# Fitting a Helical Minibinder to a Greasy Patch with an Acidic Rim

How can a small protein cover exposed hydrophobic side chains while satisfying the polar groups around them? That was the problem posed by this site on a cytoplasmic protein from Enterobacterales, where leucines, valines and aromatic rings lay beside several glutamates. The binder had 63 residues, forming two helices joined by a loop. All structures were predicted, and every effect on binding was computed from them rather than measured.

Target sequence: MFRLTCIELNNGEFAVYINNHYLWSEDACGERLYLGEVLEQLSLMPGVETGTIQEAVPEDEEWNWNDIADRVLPSLSACREGVTVADHIARLQQYPQDALCMGTFWLADDFMSLNDSLTEGEIAEAMRVCYHSHDACIGFNWDTLQFAIDHVKGG

Starting binder, the initial lead: NKKKKKLEKRIKKVKEFMEKLLEIIAKDYGADFDEEEFKNFYESYKKVLEKLIEKILKKEEKQ

In silico complex, binder last:
């Protein structure tokens, strides 16, 4: 199931997101995509839904589309905040409690053991860096956590 | 001439949009399809693209 969401601003600009991924945007100038027709035809495809959200242009002159999408697309906001302890519990509860399970968990304390001056915000950002940089052949380990901390602290 | 260039530009833009859509679906969700499901999806995709191009051509002809 794919959901395409168009976010239209009151200045004529729009962006299209597929689920939580940026797909396309246009300003109010130049040749425009036939957005209404495109969305209508795409909604006829099996497993595709479409929708449009109307928004006002943000007052901040240096806005970007992801900031708007984070506010109006709840699934995007959840992705950017990362995976919580509650999320892991909910996933594991779908299995029998005596089922064998393998895994490791990396928590705020693990990040603080590498750098004890990190704030909660810096730890959250380092976790997001770990997730976005994840390579299944390497996984999460002390080196990937340290790399993410170094990225957050000084780039 | 200008009318032909505008028409080509609109068709190109629709093609670019549809190509980006297919890329994201294939790259980020491709594991959710078996071979037959993707073939059926791709057939629907092609029909939509053809219909959109047809609508652009008809709309420009009436104007």

## 1. Isoleucine 25 to valine

Binder Ile25, in the first helix, rested against target Phe2 and Ile18. With valine there, predicted affinity held steady, and the current lead stayed. Valine reached only Phe2, suggesting that the Ile18 contact was dispensable.

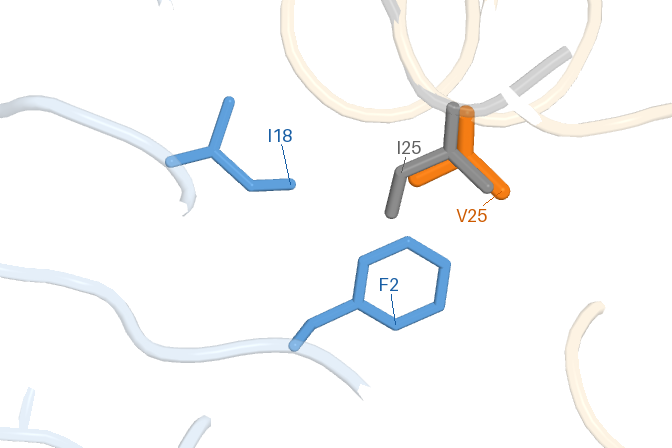
Isoleucine 25 to valine near target Phe2 and Ile18, with the old side chain gray, the new one orange and target residues blue. Each close-up shows one of several predicted models, with close polar atoms joined by dashes; the discussion ignores those that don't recur across predictions.

## 2. Phenylalanine 17 to tyrosine and phenylalanine 33 to leucine

Binder Phe17, in the first helix, nestled among target Val16, Leu23, Trp24, Leu33, Val38 and Leu42, while the loop's Phe33 touched target Phe2. The mutant's modelled interaction lost a great deal of strength against the current lead. No reliable binding arrangement emerged. A hydroxyl in a greasy pocket was a plausible cause, but this pair could not separate the two changes.

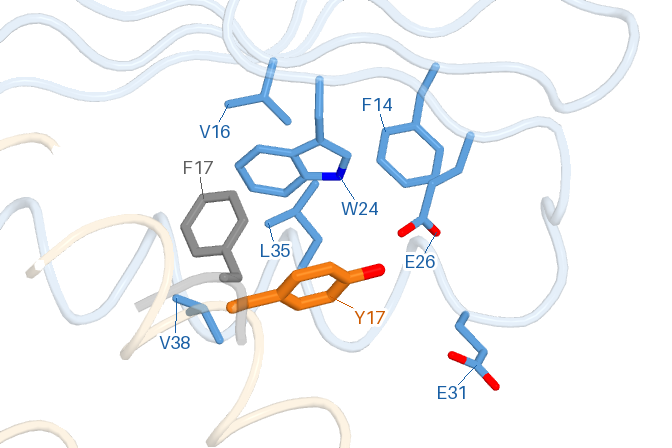
Phenylalanine 17 to tyrosine, with target residues including Val16, Trp24 and Val38.

## 3. Aspartate 28 to asparagine

Binder Asp28, at the end of the first helix, only grazed target His21. The change produced tighter predicted binding, and this mutant became the current lead. Asn28 settled against His21, perhaps because a neutral amide is easier to shield from water than a carboxylate.

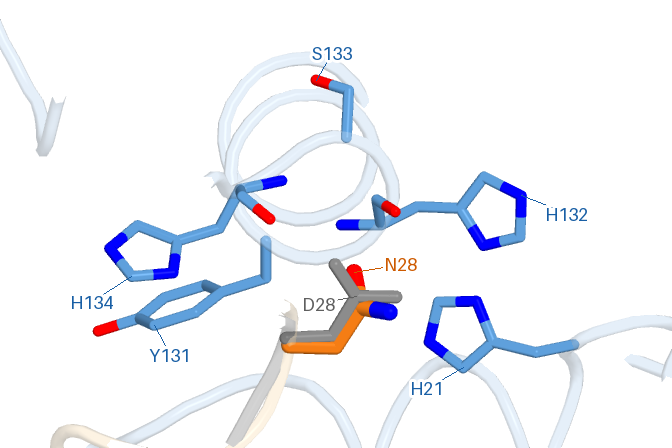
Aspartate 28 to asparagine, with target residues including His21.

## 4. Aspartate 32 to glycine

Binder Asp32, in the loop, had no lasting target contact. Glycine was predicted to reduce affinity relative to the current lead and was dropped. It made no lasting contact either, but binder Ile24 and Asn28 lost target His21, and binder Tyr29 lost target Phe2. A more flexible loop may have unsettled these neighbors.

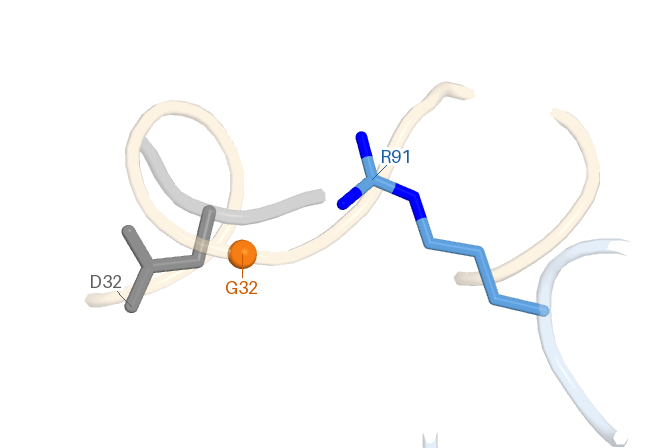
Aspartate 32 to glycine, with target Arg91.

## 5. Leucine 21 to alanine

Binder Leu21, in the first helix, touched target Ile18, Leu23 and Leu42. Computed affinity rose with alanine, making this mutant the current lead. Ala21 kept only Leu23, but binder Val14 gained target Tyr34 and Val38, and binder Arg10 hydrogen-bonded to the backbone of target Arg32. Removing bulk probably let the helix seat differently.

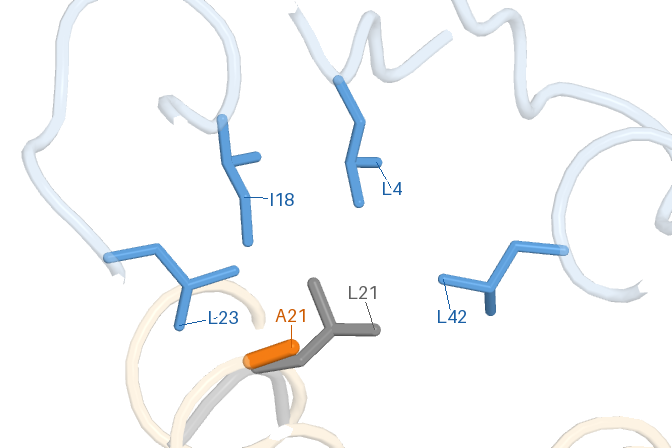
Leucine 21 to alanine, with target Leu4, Ile18, Leu23 and Leu42.

## 6. Lysine 20 to asparagine

Binder Lys20, in the first helix, lay against target Trp24. The mutant's predicted interaction kept the strength of the current lead, which remained in place. Asn20 merely brushed target Leu23 and Trp24, so the lysine's packing apparently contributed little.

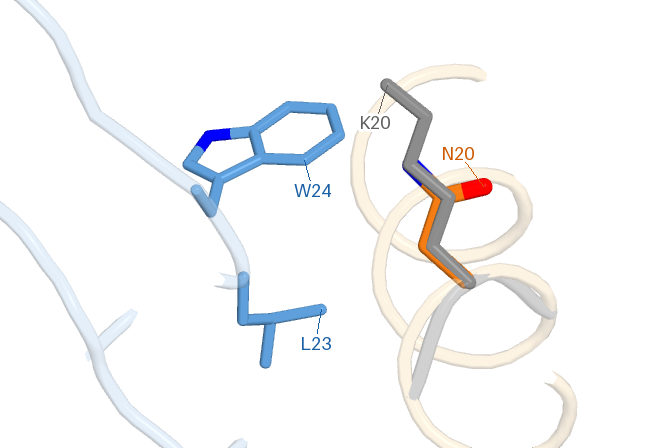
Lysine 20 to asparagine, with target Leu23 and Trp24.

## 7. Aspartate 32 to isoleucine

Binder Asp32 still lacked a stable partner on the target. Isoleucine left modelled binding essentially unaltered and was not adopted. It found no partner either, so this loop position seemed not to need its charge.

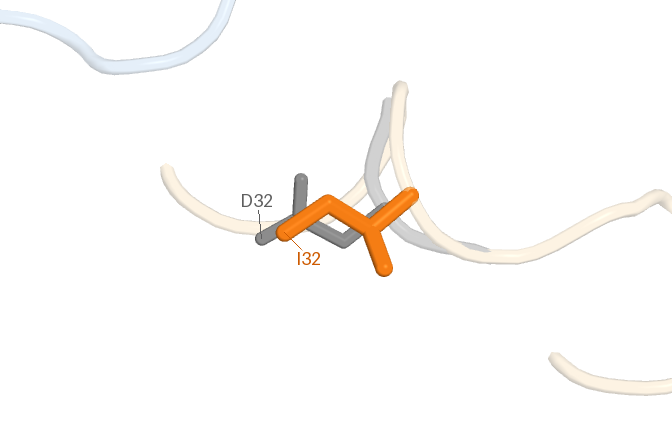
Aspartate 32 to isoleucine, with no target residue near enough to be drawn.

## 8. Glutamate 60 to aspartate

Binder Glu60, late in the second helix, leaned on target Tyr34 and hydrogen-bonded to it. Aspartate was predicted to reduce affinity, so the current lead stood. Asp60 held no steady contact, and binder Val14 also lost Tyr34. One methylene shorter, the acid probably could not reach the tyrosine's hydroxyl.

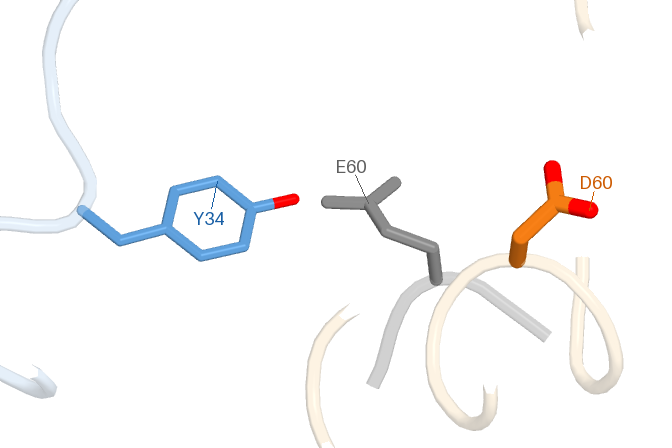
Glutamate 60 to aspartate, with target Tyr34.

## 9. Aspartate 32 to isoleucine and phenylalanine 33 to methionine

In the binder's loop, Asp32 had no regular target contact, and Phe33 touched target Phe2. With both changes, predicted affinity rose, and the mutant became the current lead. Met33 kept Phe2, while Ile32 now met target Met1 and Phe2. Farther away, binder Arg10 gained a hydrogen bond to the backbone of target Glu31. Isoleucine alone had been neutral, so flexible methionine may have helped it reach the target, although methionine was never tested alone.

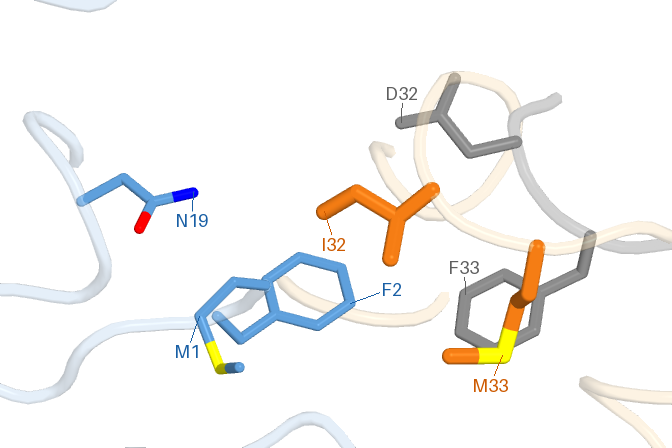
Aspartate 32 to isoleucine and phenylalanine 33 to methionine, with target Met1, Phe2 and Asn19.

## 10. Asparagine 28 to threonine

Binder Asn28 now both touched and hydrogen-bonded to target His21. The threonine mutant's computed interaction matched that of the current lead, which was retained. Thr28 kept the packing without the hydrogen bond, suggesting that a small neutral side chain sufficed.

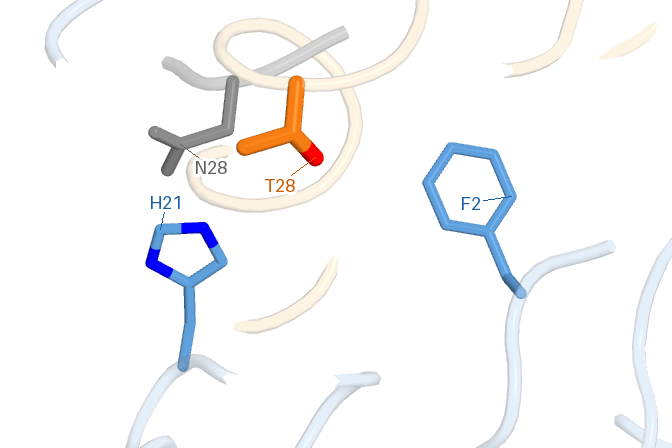
Asparagine 28 to threonine, with target Phe2 and His21.

## 11. Isoleucine 25 to valine

In the current lead, binder Ile25 touched only target Phe2. Valine gave essentially unaltered predicted binding and was not kept. It preserved that contact, so the extra carbon again appeared unnecessary.

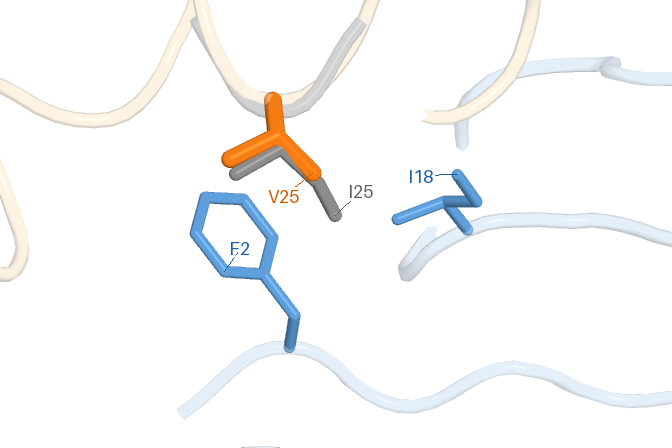
Isoleucine 25 to valine, with target Phe2 and Ile18.

## 12. Isoleucine 56 to tyrosine

Binder Ile56, in the second helix, sat against target Tyr34. Tyrosine was predicted to reduce affinity sharply and was discarded. Tyr56 still touched Tyr34, but binder Arg10 lost its hydrogen bonds to the backbone of target Glu31 and Arg32. The ring may have fitted less well than compact isoleucine, disturbing the neighboring helix.

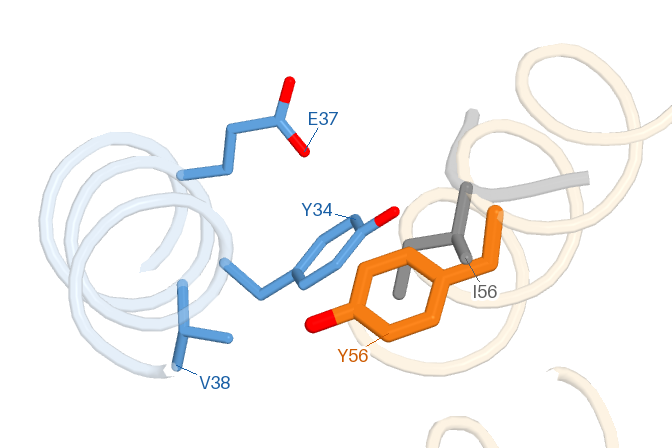
Isoleucine 56 to tyrosine, with target Tyr34, Glu37 and Val38.

## 13. Phenylalanine 17 to tyrosine

Binder Phe17 was now surrounded by target Val16, Leu23, Trp24, Leu33, Leu35 and Val38. With tyrosine, modelled affinity fell far below that of the current lead. The binder shifted, Tyr17 lay against target Trp24, Glu26 and Tyr34, and binder Arg10 lost its hold on the target backbone. The pocket probably could not accommodate a hydroxyl, which would also account for the second mutant.

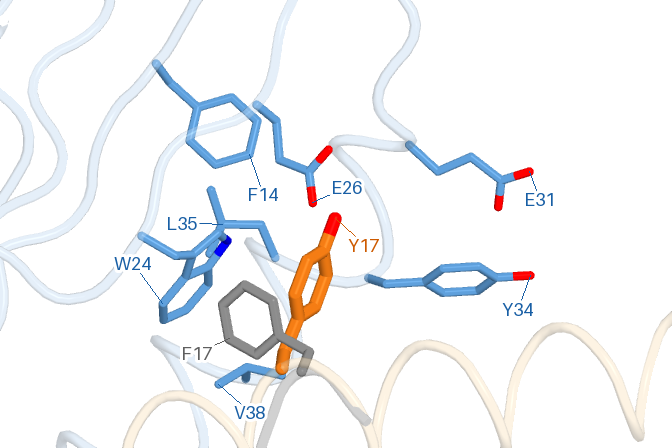
Phenylalanine 17 to tyrosine, with target residues including Trp24, Glu26 and Tyr34.

## 14. Arginine 10 to lysine

Binder Arg10, in the first helix, hydrogen-bonded to target Tyr34 and to the backbone of target Glu31 and Arg32. The lysine mutant's predicted interaction lost strength, leaving the current lead in place. Lys10 kept the Tyr34 bond but neither backbone bond. Charge alone seemed insufficient, as arginine's broad guanidinium group can bridge several acceptors at once.

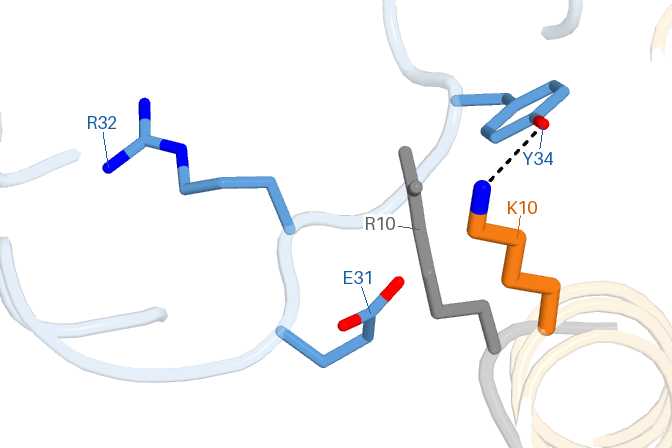
Arginine 10 to lysine, with target Glu31, Arg32 and Tyr34.

## 15. Isoleucine 56 to lysine

Binder Ile56 made a nonpolar contact with target Tyr34. Lysine produced much weaker predicted binding and was set aside. Lys56 kept that contact and formed a salt bridge with target Glu37, but binder Lys59 lost its own bridge to Glu37, and binder Arg10 lost its hydrogen bond to Tyr34. The new ion pair apparently displaced an existing one while sacrificing isoleucine's fit.

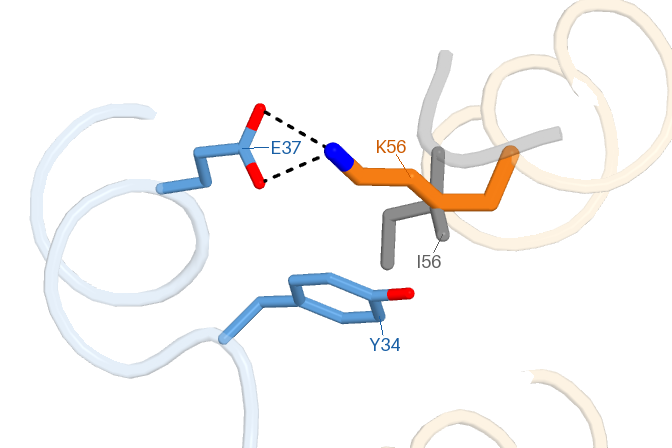
Isoleucine 56 to lysine, with target Tyr34 and Glu37.

## 16. Isoleucine 56 to glutamate

Binder Ile56 adjoined target Tyr34, not far from target Glu37. Glutamate was predicted to reduce affinity relative to the current lead and was not adopted. Glu56 gave up Tyr34 and placed its negative charge near Glu37. Repulsion may have contributed, but lysine and tyrosine had fared worse still, so the likelier common cause was losing a compact hydrophobic side chain.

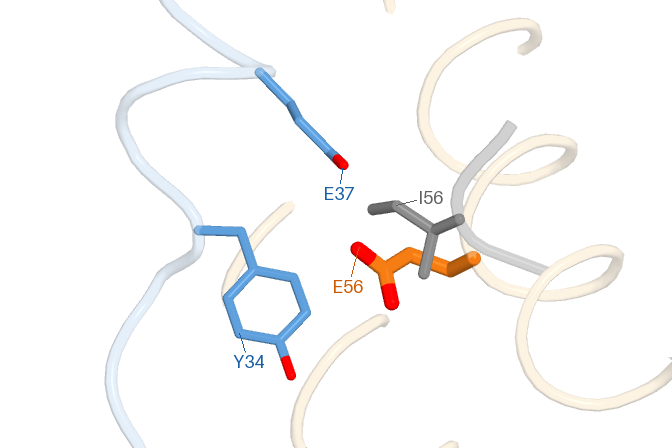
Isoleucine 56 to glutamate, with target Tyr34 and Glu37.

## 17. Lysine 55 to arginine

Binder Lys55, in the second helix, formed a salt bridge with target Glu40. With arginine, computed affinity held steady, and the current lead stayed. Arg55 lay against target Gln41 instead, suggesting that this bridge was replaceable.

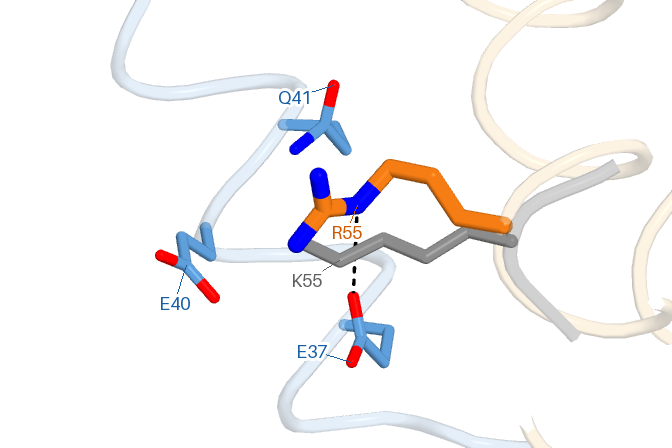
Lysine 55 to arginine, with target Glu37, Glu40 and Gln41.

## 18. Phenylalanine 41 to leucine and glutamate 60 to lysine

In the binder's second helix, Phe41 touched target Met45 and Val48, and Glu60 hydrogen-bonded to target Tyr34. The mutant's predicted interaction was far weaker than that of the current lead. The binder shifted, Leu41 scarcely reached Met45, and Lys60 had no steady partner. Weakening both ends of the helix may have dislodged it, though neither change could be blamed individually.

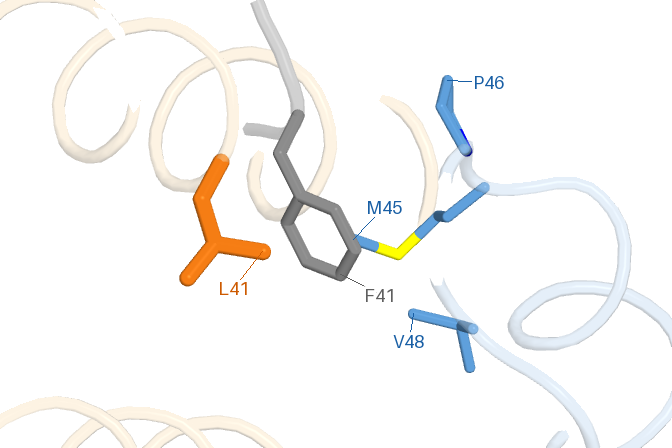
Phenylalanine 41 to leucine, with target Met45, Pro46 and Val48.

## 19. Arginine 10 to methionine

Binder Arg10 linked target Tyr34 to the backbone of target Glu31 and Arg32. Methionine produced weaker modelled binding and was not kept. Met10 touched Tyr34 but made no hydrogen bonds. As with lysine, a long side chain seemed unable to stand in for the guanidinium group.

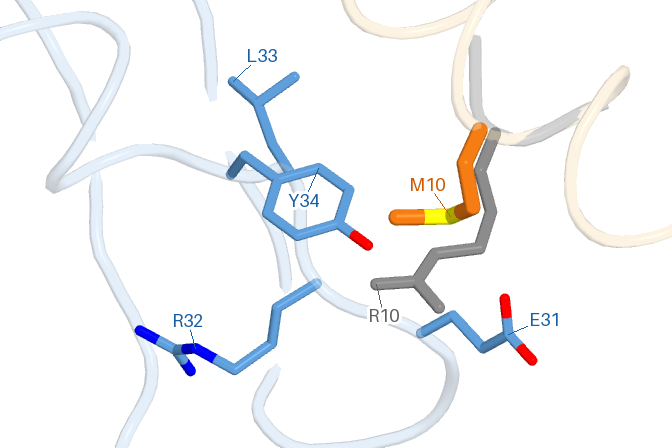
Arginine 10 to methionine, with target Glu31, Arg32, Leu33 and Tyr34.

## What the predictions favored

The best design was the ninth mutant, carrying leucine 21 to alanine, aspartate 28 to asparagine, aspartate 32 to isoleucine and phenylalanine 33 to methionine. It was predicted to bind far better than the starting binder, with a confidently modelled interface.

Final binder: NKKKKKLEKRIKKVKEFMEKALEIIAKNYGAIMDEEEFKNFYESYKKVLEKLIEKILKKEEKQ

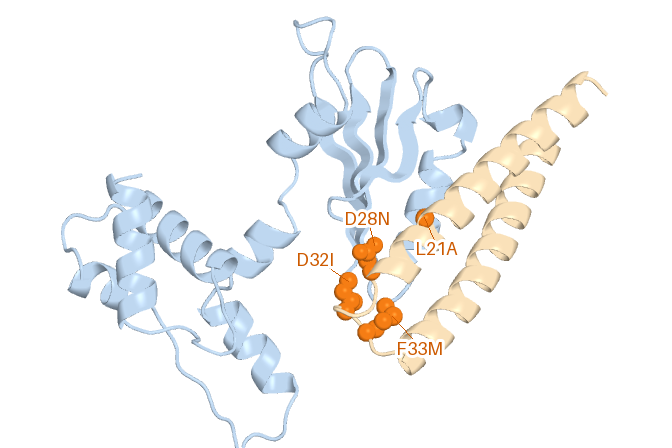
The final complex, with the target pale blue, the binder pale orange and the side chains that differ from the start shown as orange spheres.

At the center, the predictions favored binder Phe17 in the hydrophobic pocket around target Leu23, Trp24 and Val38, with a small residue nearby at binder position 21. Around target Tyr34, they favored three binder residues: Arg10 to bond with the target backbone, Ile56 for compact packing and Glu60 for its reach. At the other end, they favored neutral asparagine or threonine at binder position 28 beside target His21, and the binder's hydrophobic Ile32 and Met33 together against target Phe2.

Binder positions 20, 25 and 55 tolerated the replacements tried. The predictions argued against a hydroxyl at binder position 17, glycine at 32, an aromatic or charged residue at 56, a shorter acid at 60 and trading away the arginine at 10.